# Substitutions in a minibinder against a Kineococcus histidine kinase-like protein

Target, a histidine kinase-like protein from Kineococcus: MPTVALRFSPLAEHVRTARLVAVAVARRAGFEETQLDEIRIAIGEACARAVLRTRGDALVTMDLTDDDDRLDVVVRDAAAVGGVPHADDEDPLALALMAGMAEDVSVDDSDSSAGAVRMSWSRQQPSASIGDSEPAGP

Starting binder and first template: SPEEGRRPLIRVVLENGESLDVEIPPNPKNDPDIVLIVYFSQDYLEKNGLSDEEALAEFARLIREGRQ

Predicted starting complex, target first:
């Protein structure tokens, strides 16, 4: 079960609402401002992509799962019936931008299913004191 | 009613079934069959110390903000 879910008609104006909701969820989960900016951009790209790929009166779905340290997001386009999503020459650029903003990005375009984009972030914590701090030992 | 059947559906829904419809003015650029549903789990409310009323109101406000 997702923590928060949106289902919306494939209209560009709903992308703005999806971004606002996702950022509000992430802010309450304690994500830092730089990560909120990354989330906003990635969600905007994923939802905008899904809007272009969703036909007719089908719905775009965005599921957010807020764990203690992770935000997982799945954005699904919805072909009405086993449809093939429209090809888009800008699709590789959108996916690359998402990959630059999220820690993990994967795409599932399985046959006859609606496509899905999965993204995730780990909440940044104060850095551990253990890094590359071992001096040369005896 | 036929008139209400043509209005956009914009709704915030909690896992326990409580919901709030968000009234928005018609937009000539919008399809009359607009659907936007936001669902919140009980776990979300508990984790964030939100009452049912607080969650419904907050996200209705966000929906209105997103449509300005």

All structures and binding outcomes here are computed, not measured.

## Mutant 1: Y44F+G66R

Tyr44, in the binder's first helix, rests against target Thr3, Val4 and Val25; Gly66, in its second, grazes target Glu13, Arg16, Thr17 and Leu20. Does predicted binding improve on the template?

No, it declines sharply, and no reliable binding arrangement emerges. The missing hydroxyl or crowding by arginine could be responsible.

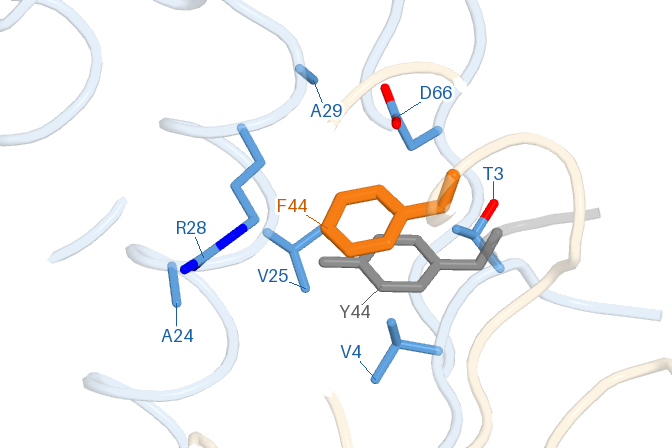
Y44F (old side chain gray, new orange) beside target Thr3, Val4, Val25 and Arg28 (blue). Throughout, dashed lines are the polar contacts of just the one model drawn; some don't hold up in repeat predictions, and the text doesn't count them.

## Mutant 2: L36M+Y44L

Leu36, in the binder's third strand, nestles against target Phe8, His14 and Thr17, while binder Tyr44 meets target Thr3, Val4 and Val25. Are these substitutions tolerated without loss of predicted affinity?

No, much of it is lost, and the binder cannot be placed with confidence. Both replacements are hydrophobic, suggesting that shape matters at one or both sites.

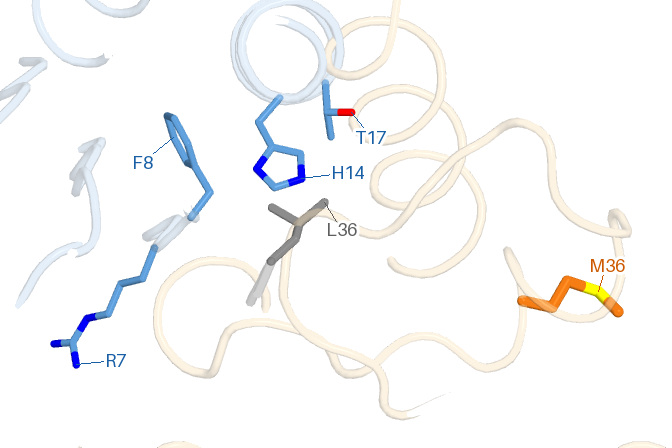
L36M overlaid on the template's pose, near target Phe8, His14 and Thr17.

## Mutant 3: D31P+R67Y

Binder loop residue Asp31 has no lasting target contact; Arg67, in the second helix, forms a salt bridge with target Glu13. Would this pair make the binder better?

Probably, yes, and it becomes the template. Tyr67 lies against target Glu13, His14 and Thr17, hydrogen-bonding to the latter two. Binder Asn27 and Lys29 gain contacts, while Ile34 and Val35 lose some. A ring with a polar tip may suit this target helix, though proline could also help by stiffening the loop.

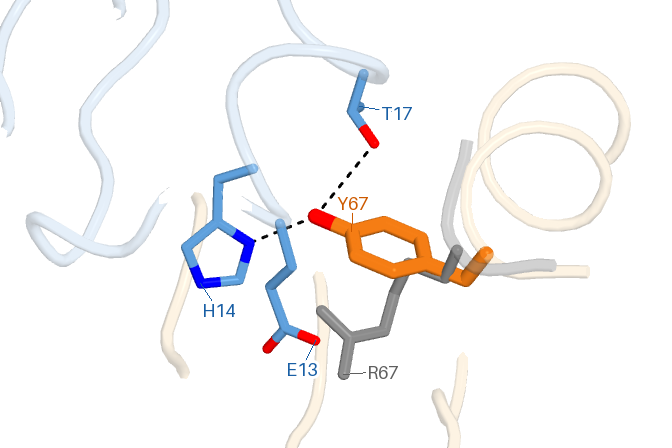
R67Y beside target Glu13, His14 and Thr17.

## Mutant 4: F59I

Phe59, in the binder's second helix, touches target Ala24. Is this mutant worth synthesizing for tighter binding?

No, it is predicted to bind worse. Ile59 keeps no stable target contact, probably because its shorter, branched side chain cannot span the gap the ring fills.

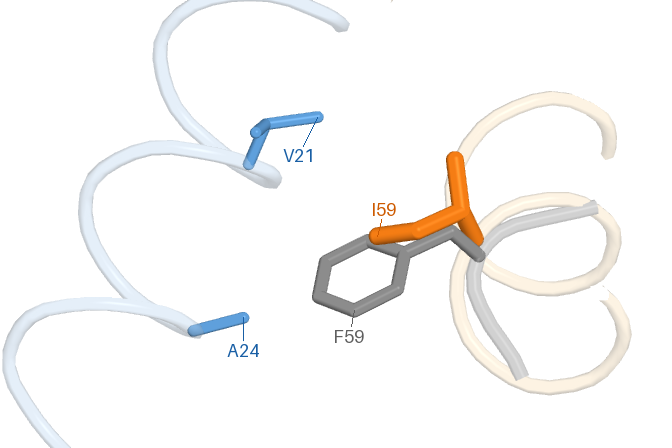
F59I beside target Val21 and Ala24.

## Mutant 5: Y44F+Y67L

Binder Tyr44 contacts target Thr3, Val4 and Val25, and binder Tyr67 hydrogen-bonds to target His14 and Thr17. Does this version improve on the template?

No, predicted binding declines. Phe44 keeps the same packing partners, but Leu67 only brushes His14 and Thr17. The lost ring and hydrogen bonds may contribute, though neither substitution is tested alone.

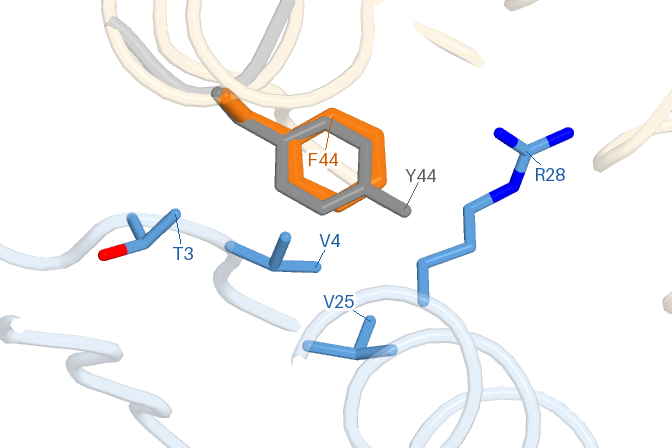
Y44F beside target Thr3, Val4, Val25 and Arg28.

## Mutant 6: I34A+Y39E

Binder loop residue Ile34 has no consistent target contact in the template; Tyr39, in the third strand, leans on target Ala5 and pairs with its backbone. Are these substitutions tolerated?

Yes, and predicted affinity even improves, so both carry forward. Glu39 keeps the backbone bond, Ala34 skims target Ser9, Leu11 and His14, and binder Pro31 now meets Leu11. The ring appears dispensable, and the loop may settle better, although other nearby contacts disappear.

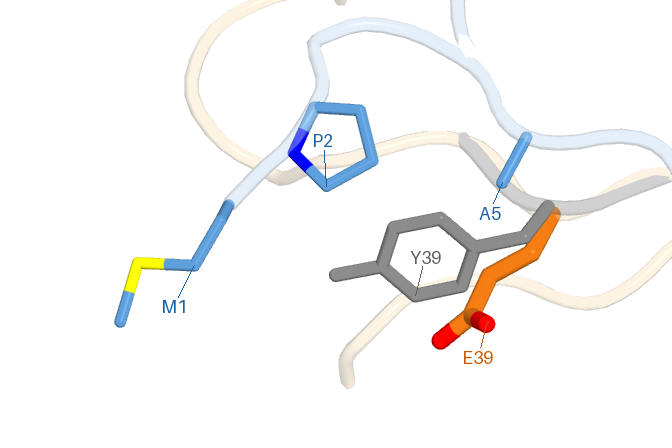
Y39E beside target Met1, Pro2 and Ala5.

## Mutant 7: L36D+L62E

Binder Leu36 sits against target Phe8, His14 and Thr17; Leu62, in the binder's second helix, lightly touches target Leu20 and Ala24. Would this pair make the binder better?

Probably not; it looks far worse, with no credible modelled complex. Placing carboxylates against largely nonpolar surfaces likely costs them favorable contact with water.

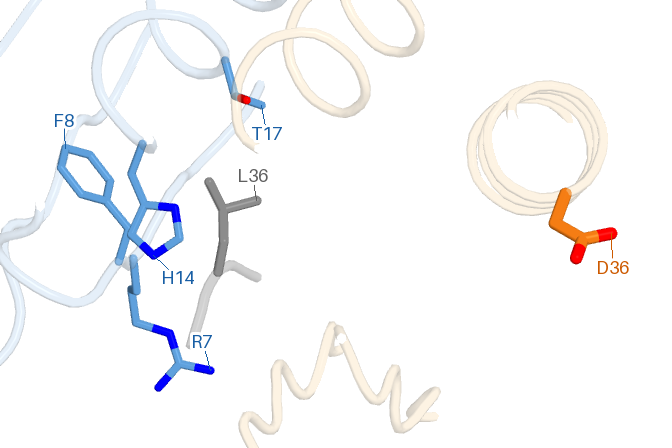
L36D overlaid on the template's pose, near target Phe8, His14 and Thr17.

## Mutant 8: L36S+F59Y

Binder Leu36 contacts target Phe8, His14 and Thr17, while binder Phe59 now rests on target Val21 and Val25. Is this mutant worth making for tighter binding?

Probably not; predicted binding looks unchanged. Ser36 retains only His14, Tyr59 meets target Ala24 and Val25, and binder Leu62 and Tyr67 add contacts. Gains along the second helix may offset the smaller side chain at 36.

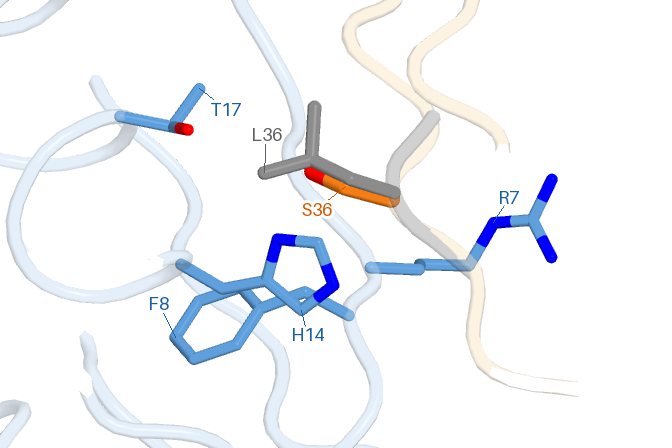
L36S beside target Phe8, His14 and Thr17.

## Mutant 9: V38N+K47R

Val38, in the binder's third strand, presses against target Leu6; Lys47, in its first helix, hydrogen-bonds to the backbone of target Asp66. Does predicted binding improve?

No, it falls steeply, leaving the binder's placement uncertain. A polar amide facing Leu6 is a plausible cause, though arginine may contribute.

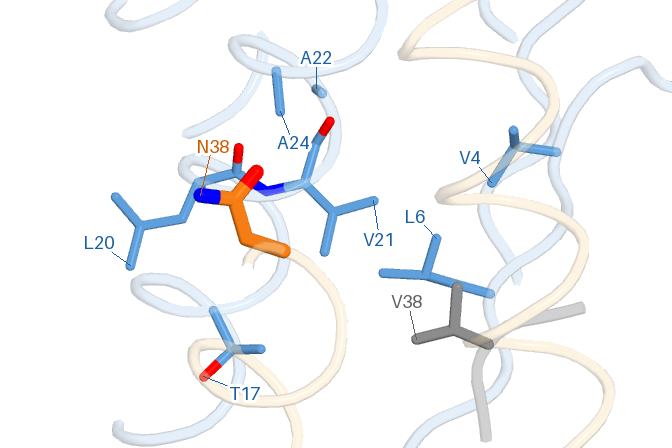
V38N overlaid on the template's pose, near target Val4, Leu6 and Val21.

## Mutant 10: L62P+Y67M

Binder Leu62 grazes target Leu20 and Ala24; binder Tyr67 covers target Glu13, His14 and Thr17, hydrogen-bonding to His14. Is this pair tolerated?

No, predicted affinity drops. Pro62 contacts target Thr17, Leu20 and Val21, but Met67 scarcely reaches target Glu13 and Arg16. Losing tyrosine's interactions, or straining the helix with proline, may outweigh the new contacts.

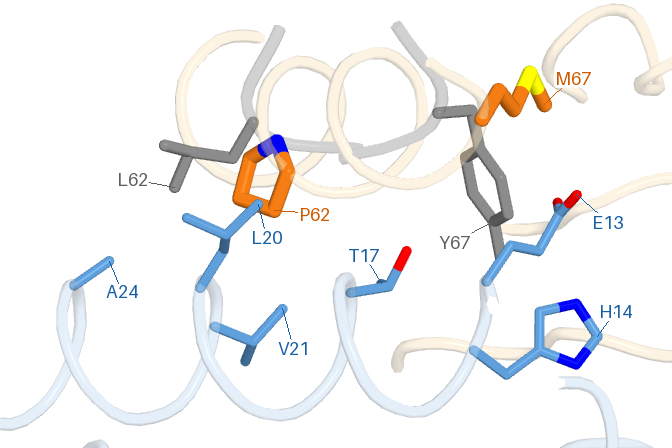
L62P+Y67M beside target Glu13, His14, Thr17, Leu20 and Val21.

## Mutant 11: L36N

Binder Leu36, lodged against target Phe8, His14 and Thr17, becomes a similarly sized amide. Would this make the binder better?

Probably not; predicted binding is far worse. Asn36 touches target Arg7 and Phe8 and hydrogen-bonds to the backbone of target Ser9. The binder shifts, and its Val35 loses backbone pairing with Ser9. Since serine passes in mutant 8, the trouble may be disrupted strand pairing rather than polarity alone.

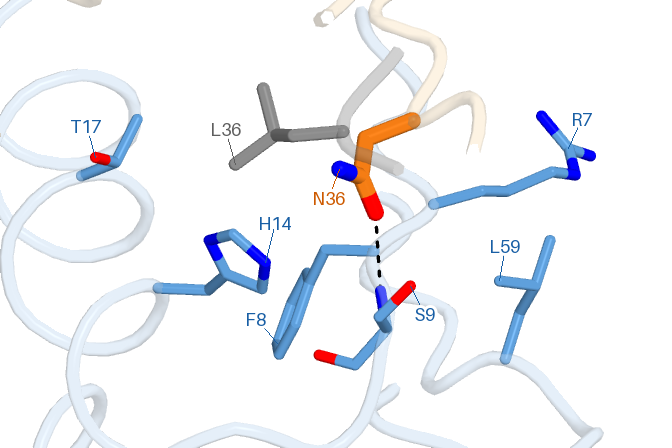
L36N beside target Arg7, Phe8, Ser9 and His14.

## Mutant 12: F40V

Phe40, in the binder's third strand, lies against target Val4. Is this mutant worth synthesizing for tighter binding?

Yes, likely: predicted binding improves, making this the template. Val40 only skims target Met1, Thr3 and Val4, but binder Leu36 now reaches target Leu6, and binder Tyr44 hydrogen-bonds to target Arg28. A smaller, strand-favoring residue may let its neighbors seat better.

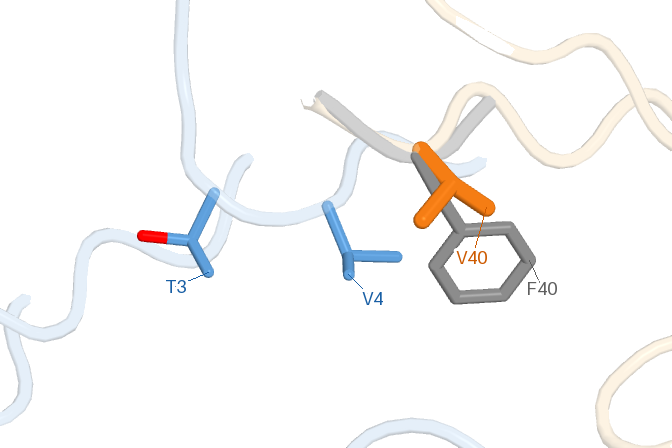
F40V beside target Thr3 and Val4.

## Mutant 13: D21E+E39F

Asp21, in the binder's second strand, has no persistent target contact; binder Glu39 pairs with the backbone of target Ala5 and now forms a salt bridge with target Arg7. Does this version improve on the template?

No, predicted binding is on a par. Glu21 stays uninvolved, while Phe39 keeps the backbone bond and lies across Ala5 and Arg7. Packing may make up for the salt bridge.

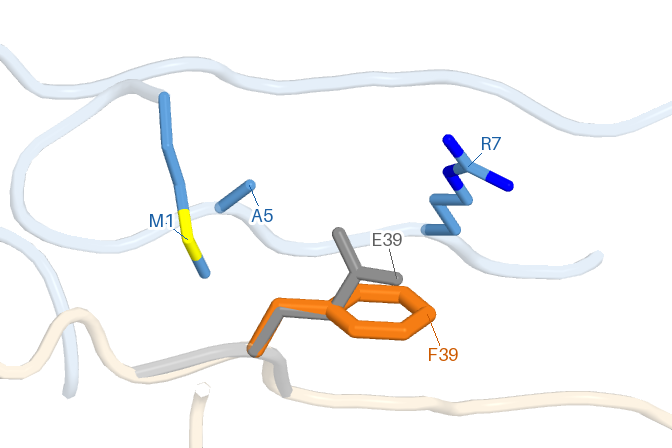
E39F beside target Met1, Ala5 and Arg7.

## Mutant 14: K47N

Binder Lys47 forms a salt bridge with target Asp66 and hydrogen-bonds to its backbone. Is asparagine tolerated?

Yes, with predicted affinity about unchanged. Asn47 holds no lasting target contact, so lysine's bonds probably add little, perhaps because water competes for them.

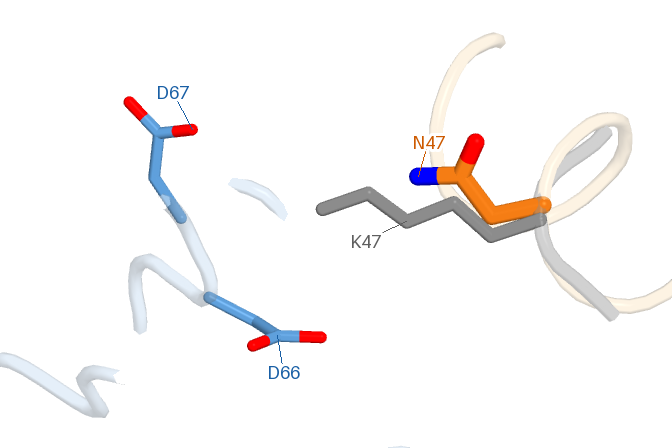
K47N beside target Asp66 and Asp67.

## Mutant 15: N30I+Y67L

Binder loop residue Asn30 touches target Leu11 and hydrogen-bonds to target Glu13; binder Tyr67 meets target Glu13 and His14, hydrogen-bonding to the latter. Would this pair make the binder better?

Probably not; it looks unchanged. Both new side chains settle against Glu13, as does binder Lys29. This packing may compensate for tyrosine, unlike in mutant 5, although the templates also differ.

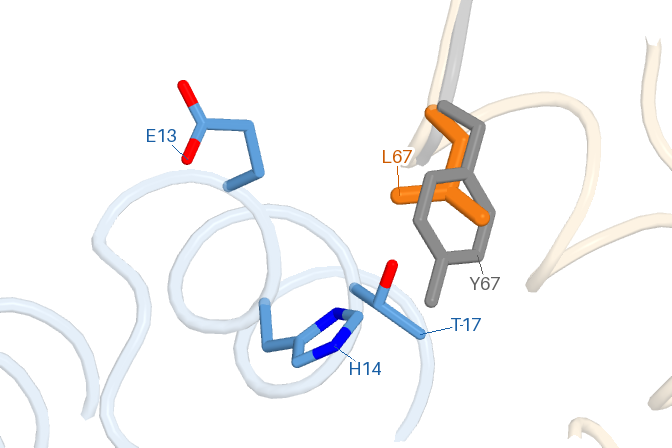
Y67L beside target Glu13, His14 and Thr17.

## Mutant 16: E65R

Glu65, in the binder's second helix, rests on target Leu20 and hydrogen-bonds through its backbone to target Arg16. Is this charge reversal worth making for tighter binding?

Probably not; computed binding stays about level. Arg65 keeps both contacts, which presumably depend on backbone and aliphatic atoms more than charge.

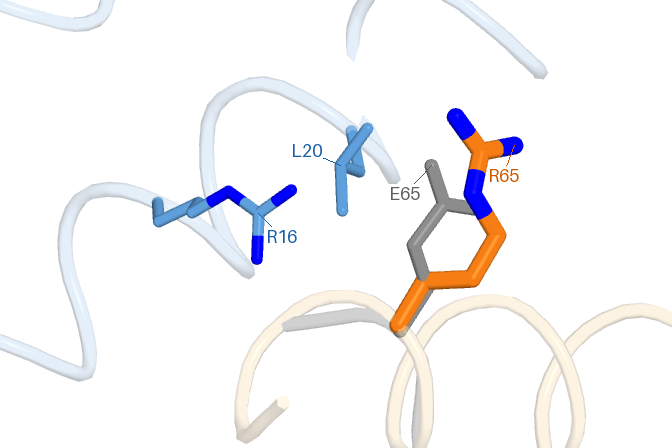
E65R beside target Arg16 and Leu20.

## Mutant 17: L36R+S41T

Binder Leu36 fits among target Leu6, Phe8, His14 and Thr17; binder loop residue Ser41 touches target Met1 and hydrogen-bonds to target Thr3. Does predicted binding improve?

No, it declines greatly. Thr41 preserves the bonds to Thr3, while Arg36 hydrogen-bonds to His14 but loses Leu6 and Thr17. Binder Val35 also loses backbone pairing with target Ser9, suggesting that the long, charged arginine pries the strands apart.

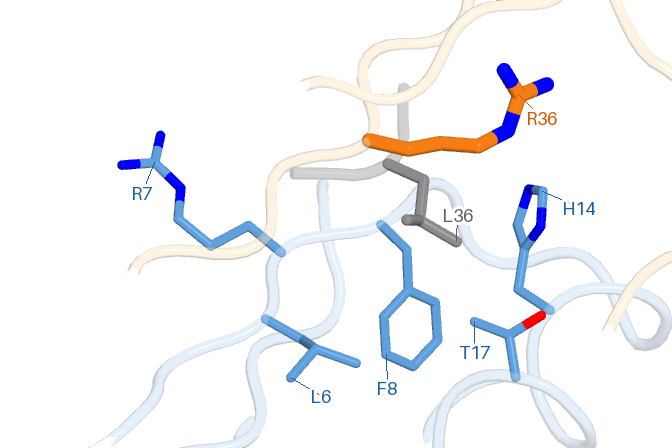
L36R beside target Leu6, Phe8, His14 and Thr17.

## What this target wants from a binder

The best design is mutant 12, which carries D31P+I34A+Y39E+F40V+R67Y and is predicted to bind far better than the start.

Its sequence: SPEEGRRPLIRVVLENGESLDVEIPPNPKNPPDAVLIVEVSQDYLEKNGLSDEEALAEFARLIREGYQ

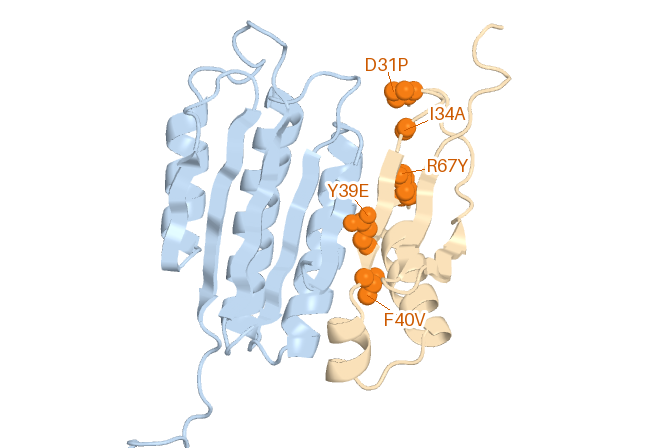
The final complex, target pale blue and binder pale orange, with side chains differing from the start as orange spheres.

The predictions favor a binder whose residues 35, 37, 39 and 41 pair backbone to backbone with target Ser9, Arg7, Ala5 and Thr3. Along this stretch they favor leucine at 36, nonpolar valine at 38, and valine over phenylalanine at 40. On the binder's helices, they favor an aromatic ring at 59, Tyr44 against target Val25 and Arg28, and Tyr67 against target His14. The evidence for 38, 44 and 67 comes only from paired substitutions, and leucine can serve at 67 alongside Ile30. Binder positions 39, 47 and 65 appear more permissive.

The predictions disfavor asparagine at 36 and isoleucine at 59. Less certainly, they argue against charge at 36, a polar residue at 38, glutamate or proline at 62, and bulk at 66.